Q: Which surface of the target, a bacterial M23 family metallopeptidase, does this 63-residue minibinder cover?

Target: MKTIRFRFLLTFAALFLLSCSSTNPSADVVFSTVNIAPDCNNSTFNYSNEKGCDGKTYPNPVHSPYVIPFPPGTNFKTGLTNCSSSYHGVQYPDRYAFDFNVNEGTNFYASRGGVIAYVKEDQSSQGGGSGNWVVINHLDNTFGIYLHSPKNGIAVKEGDTIQKGDLLGITGRSGLAGYPHLHFIVTQNDYRWPYDAIPITFKNIIPADVIVKSYSSYKACNY

Starting binder: MKYEDMTAEEKAEYFAKAEVKKGIRSVLMDDGDSEEERRERIAERIASGRRIYDLYLEFFKEH

This is the structural model for those sequences.
Amino acid sequence: MKTIRFRFLLTFAALFLLSCSSTNPSADVVFSTVNIAPDCNNSTFNYSNEKGCDGKTYPNPVHSPYVIPFPPGTNFKTGLTNCSSSYHGVQYPDRYAFDFNVNEGTNFYASRGGVIAYVKEDQSSQGGGSGNWVVINHLDNTFGIYLHSPKNGIAVKEGDTIQKGDLLGITGRSGLAGYPHLHFIVTQNDYRWPYDAIPITFKNIIPADVIVKSYSSYKACNY
Amino acid sequence: MKYEDMTAEEKAEYFAKAEVKKGIRSVLMDDGDSEEERRERIAERIASGRRIYDLYLEFFKEH
């Protein structure tokens, strides 16, 4: 008696047919939110062997193995970036780190391929400890470090082979973050604190800045 | 003062203040907020400062 009424209400969806019709705005929304990704124009980089705050040379972005850790066509804003202020300054291990100020739960992707060396994803959004992070071993004695995912927010496991542009997880505010963002660092020799961050450039960034500026708006182009 | 000369407490204060400032700047760059929403989010960022300090203090005592 009661079960027949529930089933009849669910299968009685003439509403269901109309609801399917009225709930298909998702297809229109998907088309309306798809960003057309521009091609990169490498001739717009004005590369002149720029030096970082510790004297290391930024690599030529035309030849950089690094891409913006979001899909081509993405518009994004930076927080503090390389050799800027606060703990992104010369005297700190994070001196070459990038803060990408994105909404919590935004998918992020491998800037460069390699093998997953480390995954921590068991910390709640504002729990104790250093938070959640994933590490890619680039197999050339450098490492990519991606911080602040929420609990269970990492989509890969240790030992996975990763290609540039592969999904790694979602952004959050876990651990040592006071707001949602992706904190991205490339290090040499080690990924454990206190590591030695190195300067990198992104090949697929618009405007074509060799040194990515803090608190600035950018777009990812096709790579 | 050099980083290596800082106590864990000095590091935690410095990093937590920087994190709060970054969070406030993130709110100010957000295009969609009303003035009231902006004030509320800034207040939340400021109010979180003690919790962020405690997390950094724990981190620097371990490292």

A: Mostly loops, with some adjoining strands. The binder's first helix lies against target Tyr87, Tyr92, Tyr179 and Lys77, while its second runs past target Arg173, Leu176 and Trp193. All structures and effects here come from comparing computed models of the complex, not from measurement.

Q: Does the first step, K22Q with M29Q, make predicted binding worse than at the start?

A: No, better, and both substitutions are kept. Binder Gln22 gives up the lysine's contacts with target Asp99 and Tyr87 but hydrogen-bonds to target Tyr179. Binder Gln29 trades packing against target Tyr215 for hydrogen bonds to Asn101 and the Thr78 backbone. These new bonds from the first helix may outweigh the losses, though this step cannot divide the credit.

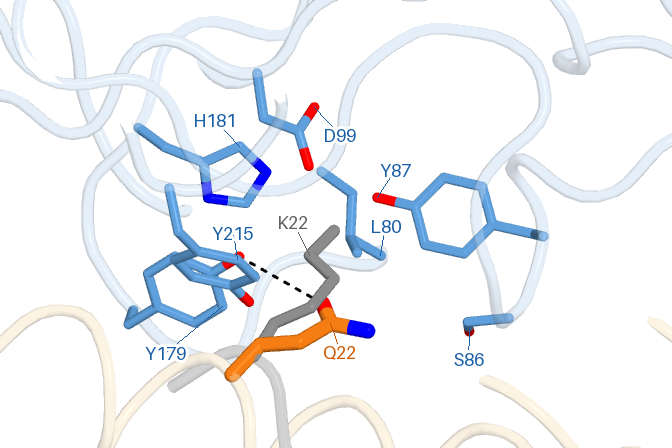
K22Q near target Tyr87, Asp99 and Tyr179, with the old side chain gray, the new one orange and target residues blue. Throughout, dashed lines are the polar contacts of just the one model drawn; the description keeps to bonds found in a majority of the models.

Q: What happens to predicted affinity with Y14F and D31Y?

A: It falls sharply, and no reliable pose emerges. Binder Tyr14 only grazes target Ser86, whereas binder Asp31, in a loop, forms a salt bridge with target Lys77. Losing that charge pair is a plausible cause, but neither change is isolated.

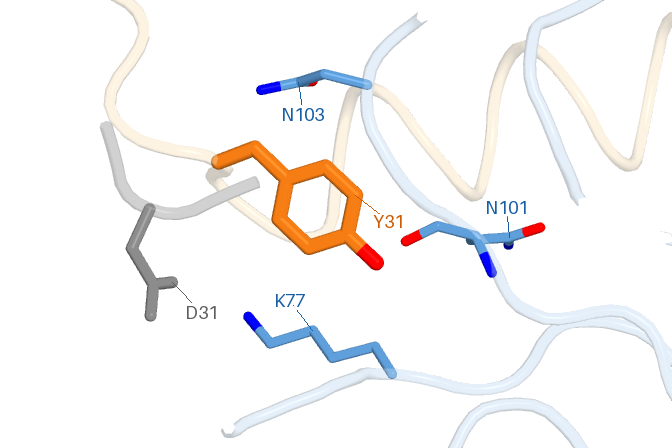
D31Y laid onto the earlier pose, near target Lys77, Asn101 and Asn103.

Q: Suppose Y3F and S48D are present. Is the binder expected to be poorer?

A: No, about as good, and the pair is not adopted. Binder Phe3 rests against target Tyr92 as the tyrosine does. Binder Asp48 gains a salt bridge to target Arg173, while binder Ser26 loses contact with target Asn101, so gain and loss may cancel.

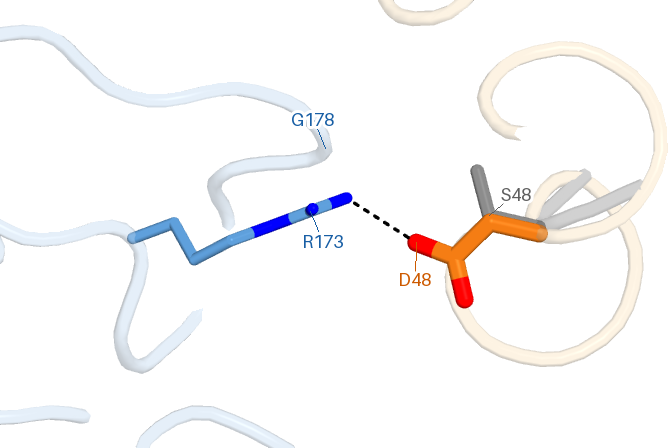
S48D beside target Arg173 and Gly178.

Q: Does R45Q improve modelled binding over the best design so far?

A: No, it declines. Binder Arg45, on the second helix, sits near the like charge of target Arg173 but packs against target Tyr179. Glutamine hydrogen-bonds to the target's Gly178 backbone instead, and binder Glu44 loses its salt bridge to target Arg173. Those lost contacts seem to outweigh any relief from repulsion.

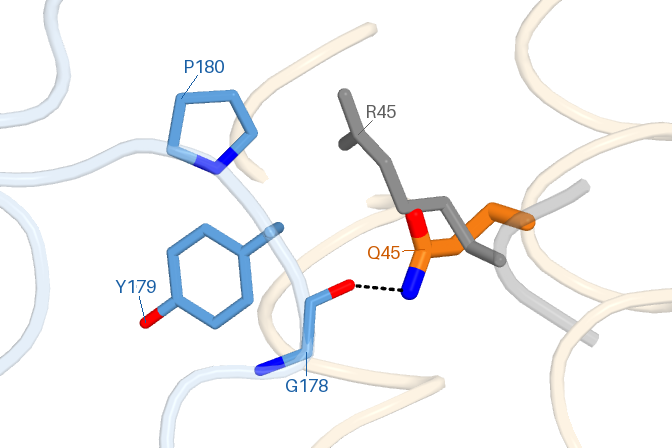
R45Q beside target Gly178, Tyr179 and Pro180.

Q: Is the variant with Q29M and E62Q predicted to bind worse?

A: Yes, far worse, with no dependable placement. Methionine cannot make the side-chain hydrogen bonds of binder Gln29 to target Thr78 and Asn101. Binder Glu62 has no lasting target contact, though its replacement may also contribute.

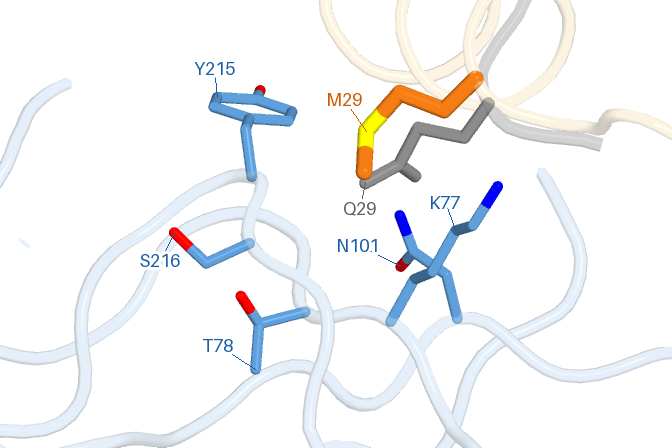
Q29M among target Lys77, Thr78, Asn101 and Tyr215.

Q: Are M6Y and R51A together worse than the best design so far?

A: Yes, predicted binding is worse. Binder position 6 makes no consistent target contact either way, and alanine at binder position 51 removes a positive charge near target Arg173. That might seem helpful, so the contacts do not explain the decline.

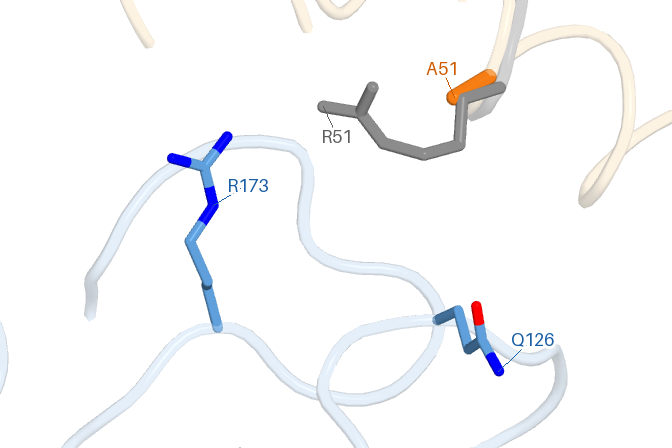
R51A near target Gln126 and Arg173.

Q: How does affinity respond to E19M with F59D?

A: It is predicted to drop steeply, leaving the pose uncertain. Binder Glu19 lies along target Ala177 to Tyr179 and hydrogen-bonds to the Gly178 backbone, while binder Phe59 covers target Leu176 and Trp193. Removing the polar group or putting a charge on that hydrophobic patch could each be responsible.

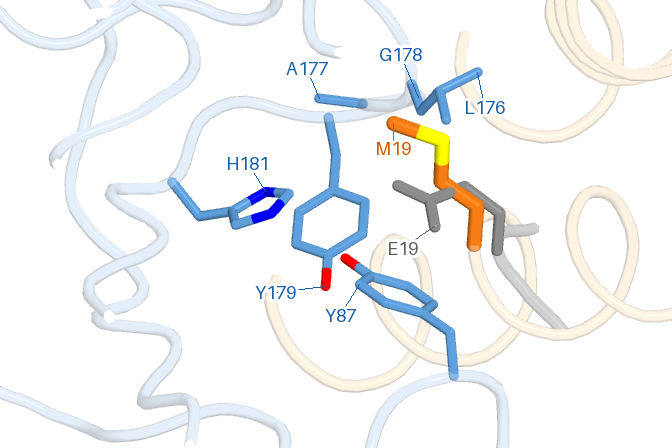
E19M overlaid on the earlier pose, near target Ala177, Gly178 and Tyr179.

Q: If G23L is present, does this become a poorer binder?

A: Yes, a much poorer one in the prediction, with no settled pose. Binder Gly23, on the first helix, just brushes target Tyr179. There is probably too little room there for leucine.

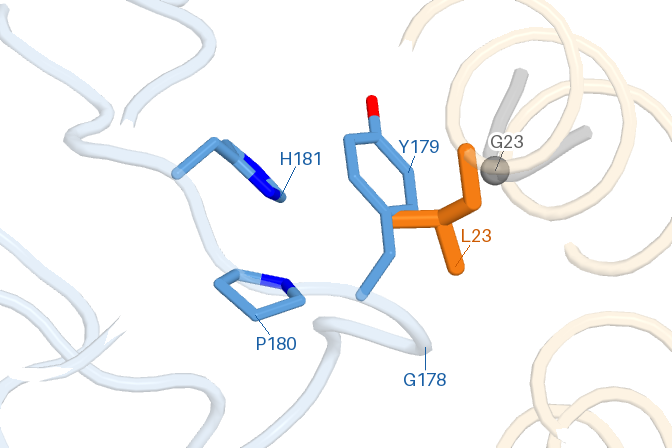
G23L placed on the earlier pose, near target Tyr179, Pro180 and His181.

Q: Do A18G and Q22I improve predicted binding?

A: No, it declines greatly, and the binder cannot be placed reliably. Isoleucine lacks the amide with which binder Gln22 hydrogen-bonds to target Tyr179. Binder Ala18 hardly reaches target Ser86, but glycine there may loosen the helix.

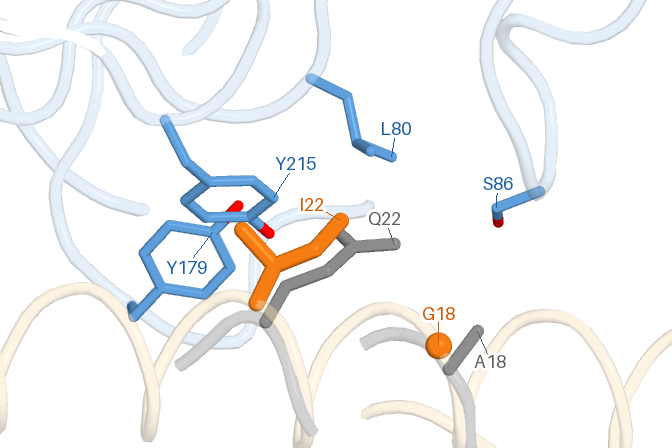
Q22I and A18G laid onto the earlier pose, near target Leu80, Ser86 and Tyr179.

Q: Is Y56W worse at binding the target than the best design so far?

A: No, it is predicted to be better, and it carries forward. Binder Tyr56, on the second helix, contacts target Leu176. Tryptophan keeps that contact and also reaches target Tyr87, so its larger ring probably buries more hydrophobic surface.

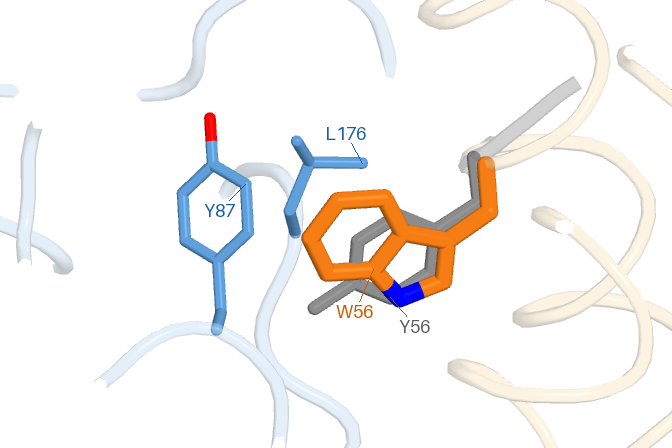
Y56W beside target Tyr87 and Leu176.

Q: What do S26D and L55D do to computed affinity?

A: It falls a long way, with no trustworthy pose. Binder Ser26 sits against target Tyr179, and binder Leu55 against target Gly127 and Gly128. Burying a carboxylate at either spot is likely costly, since it must shed water to fit.

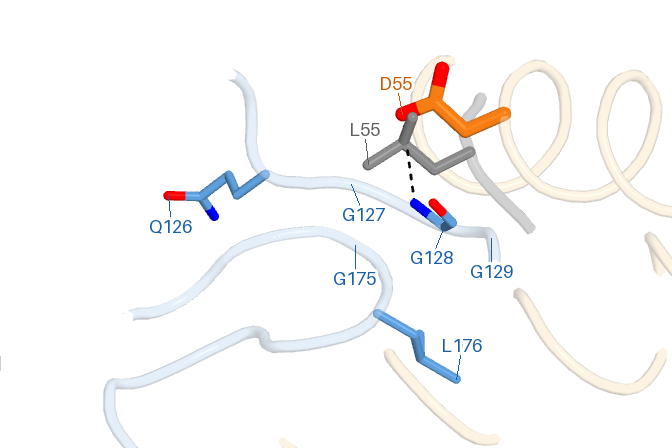
L55D beside target Gly127, Gly128 and Gly129.

Q: Suppose Q29M comes alone. Is the modelled binding poorer?

A: Yes, poorer. Binder Met29 regains packing against target Tyr215 but loses the hydrogen bonds to target Thr78 and Asn101. This isolates position 29 and suggests that polar bonding is worth more there than the hydrophobic contact.

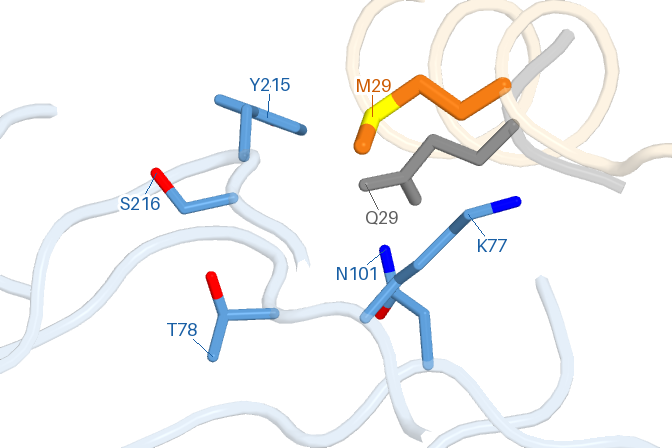
Q29M near target Thr78, Asn101 and Tyr215.

Q: Compared with the best design so far, do Y3E and E19S improve binding?

A: No, predicted binding declines severely, and the pose is unresolved. Binder Tyr3 loses the ring that meets target Tyr92, and serine is probably too short to replace binder Glu19 along the target's Gly178 loop. Either could contribute.

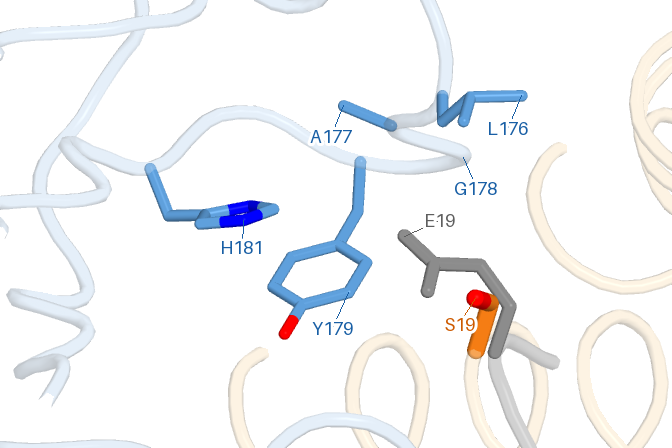
E19S superimposed on the earlier pose, near target Ala177, Gly178 and Tyr179.

Q: Is the F15M and E19P variant expected to bind worse?

A: Yes, much worse, without a credible pose. Binder Phe15 nestles against target Ser86, Tyr87 and Tyr92, where methionine may fit less well. Proline removes the hydrogen-bonding side chain of binder Glu19 and may also distort the first helix.

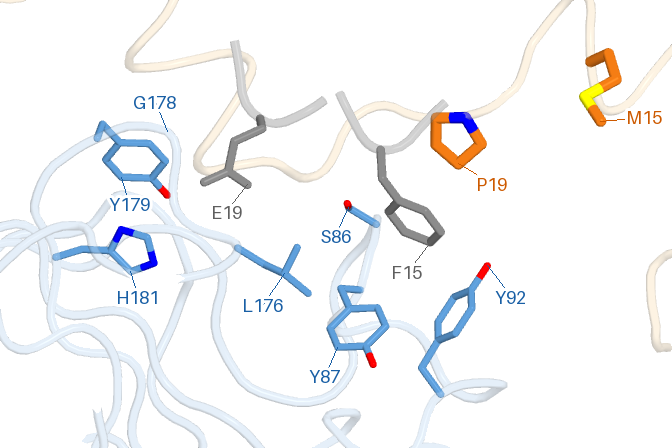
F15M and E19P laid onto the earlier pose, near target Tyr87, Tyr92 and Gly178.

Q: And is F15R alone worse than the best design so far?

A: Yes, far worse by prediction, with no clear bound position. A flexible, charged side chain replaces the ring lying against target Tyr87 and Tyr92, which suggests that this patch prefers an aromatic partner.

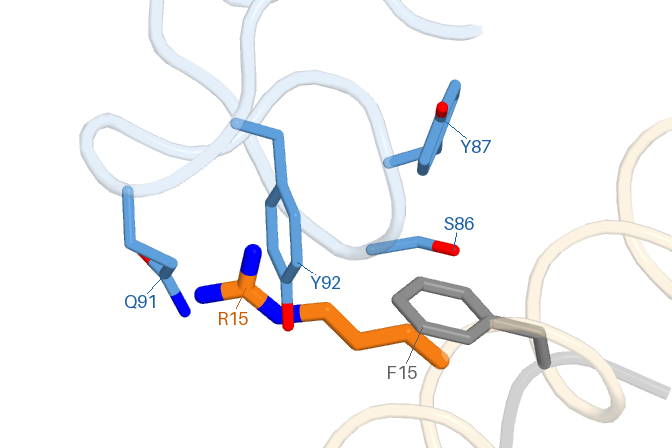
F15R overlaid on the earlier pose, near target Ser86, Tyr87 and Tyr92.

Q: Where does predicted affinity go with Q22G?

A: Sharply down. Binder Gln22 packs against target Leu80 and Tyr179 and hydrogen-bonds to the latter, whereas glycine only skims target Tyr179 and Tyr215. The lost contacts, and perhaps a floppier helix, would account for the drop.

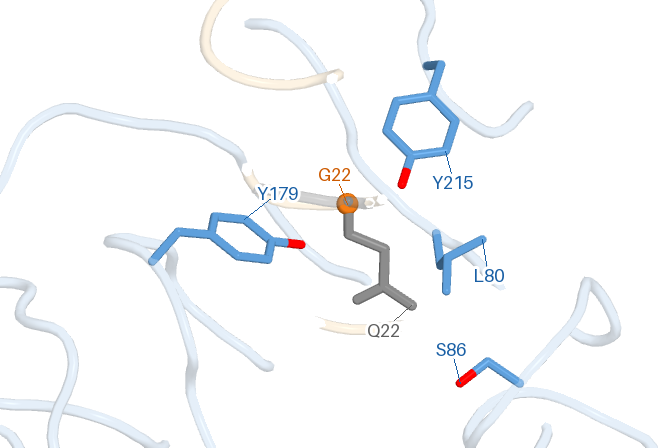
Q22G among target Leu80, Tyr179 and Tyr215.

Q: Suppose Y3M and I52V are introduced. Is the binder poorer?

A: No, it is predicted to be better, and both stay. Binder Met3 touches target Gln91 and Tyr92 only lightly, where the tyrosine packs against Tyr92. Binder Val52 likewise just grazes target Ala177 and Gly178, where isoleucine packs against Gly178. These lighter contacts do not explain the gain, and neither substitution can take the credit alone.

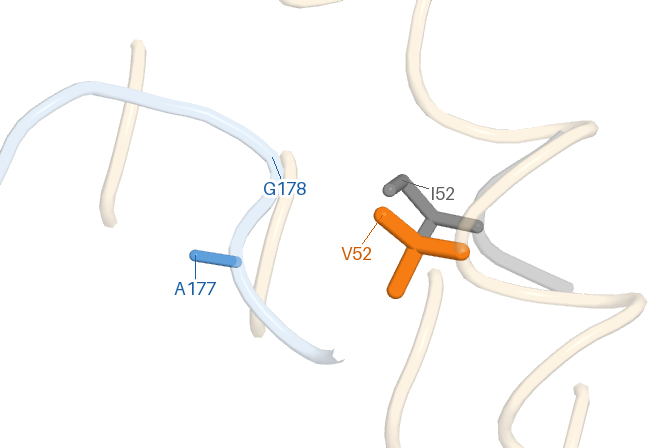
I52V beside target Ala177 and Gly178.

Q: Which design is best overall?

A: The one carrying Y3M, K22Q, M29Q, I52V and Y56W. It is predicted to bind far better than the start, with a confidently modelled interface.

Final binder: MKMEDMTAEEKAEYFAKAEVKQGIRSVLQDDGDSEEERRERIAERIASGRRVYDLWLEFFKEH

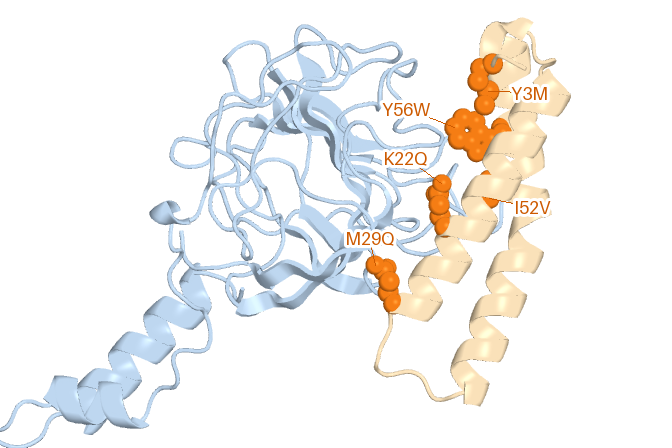
The final complex, with the target pale blue, the binder pale orange and side chains that differ from the start as orange spheres.

Q: What does this target want from a binder?

A: On the binder's first helix, the predictions favor aromatic Phe15 against target Tyr87 and Tyr92, Gln22 bonding to target Tyr179, tiny Gly23 beside that same ring, and Gln29 bonding to target Thr78 and Asn101. Binder Glu19, along the target's Gly178 loop, and Asp31, paired with target Lys77, also look worth keeping, though they change only alongside other substitutions.

On the second helix, they favor a large aromatic, Trp56, spanning target Tyr87 and Leu176. Binder Leu55 on the target's glycine-rich loop and Phe59 against target Trp193 appear to suit hydrophobic side chains, again on paired evidence. Binder Arg45, and possibly Arg51, is worth retaining despite nearby target Arg173. In the final model, binder Arg51 hydrogen-bonds to the target backbone at Ser125, Gly175 and Ala177.

The predictions argue against new charges at snugly packed positions, bulk at binder position 23, and new glycines or prolines in the first helix.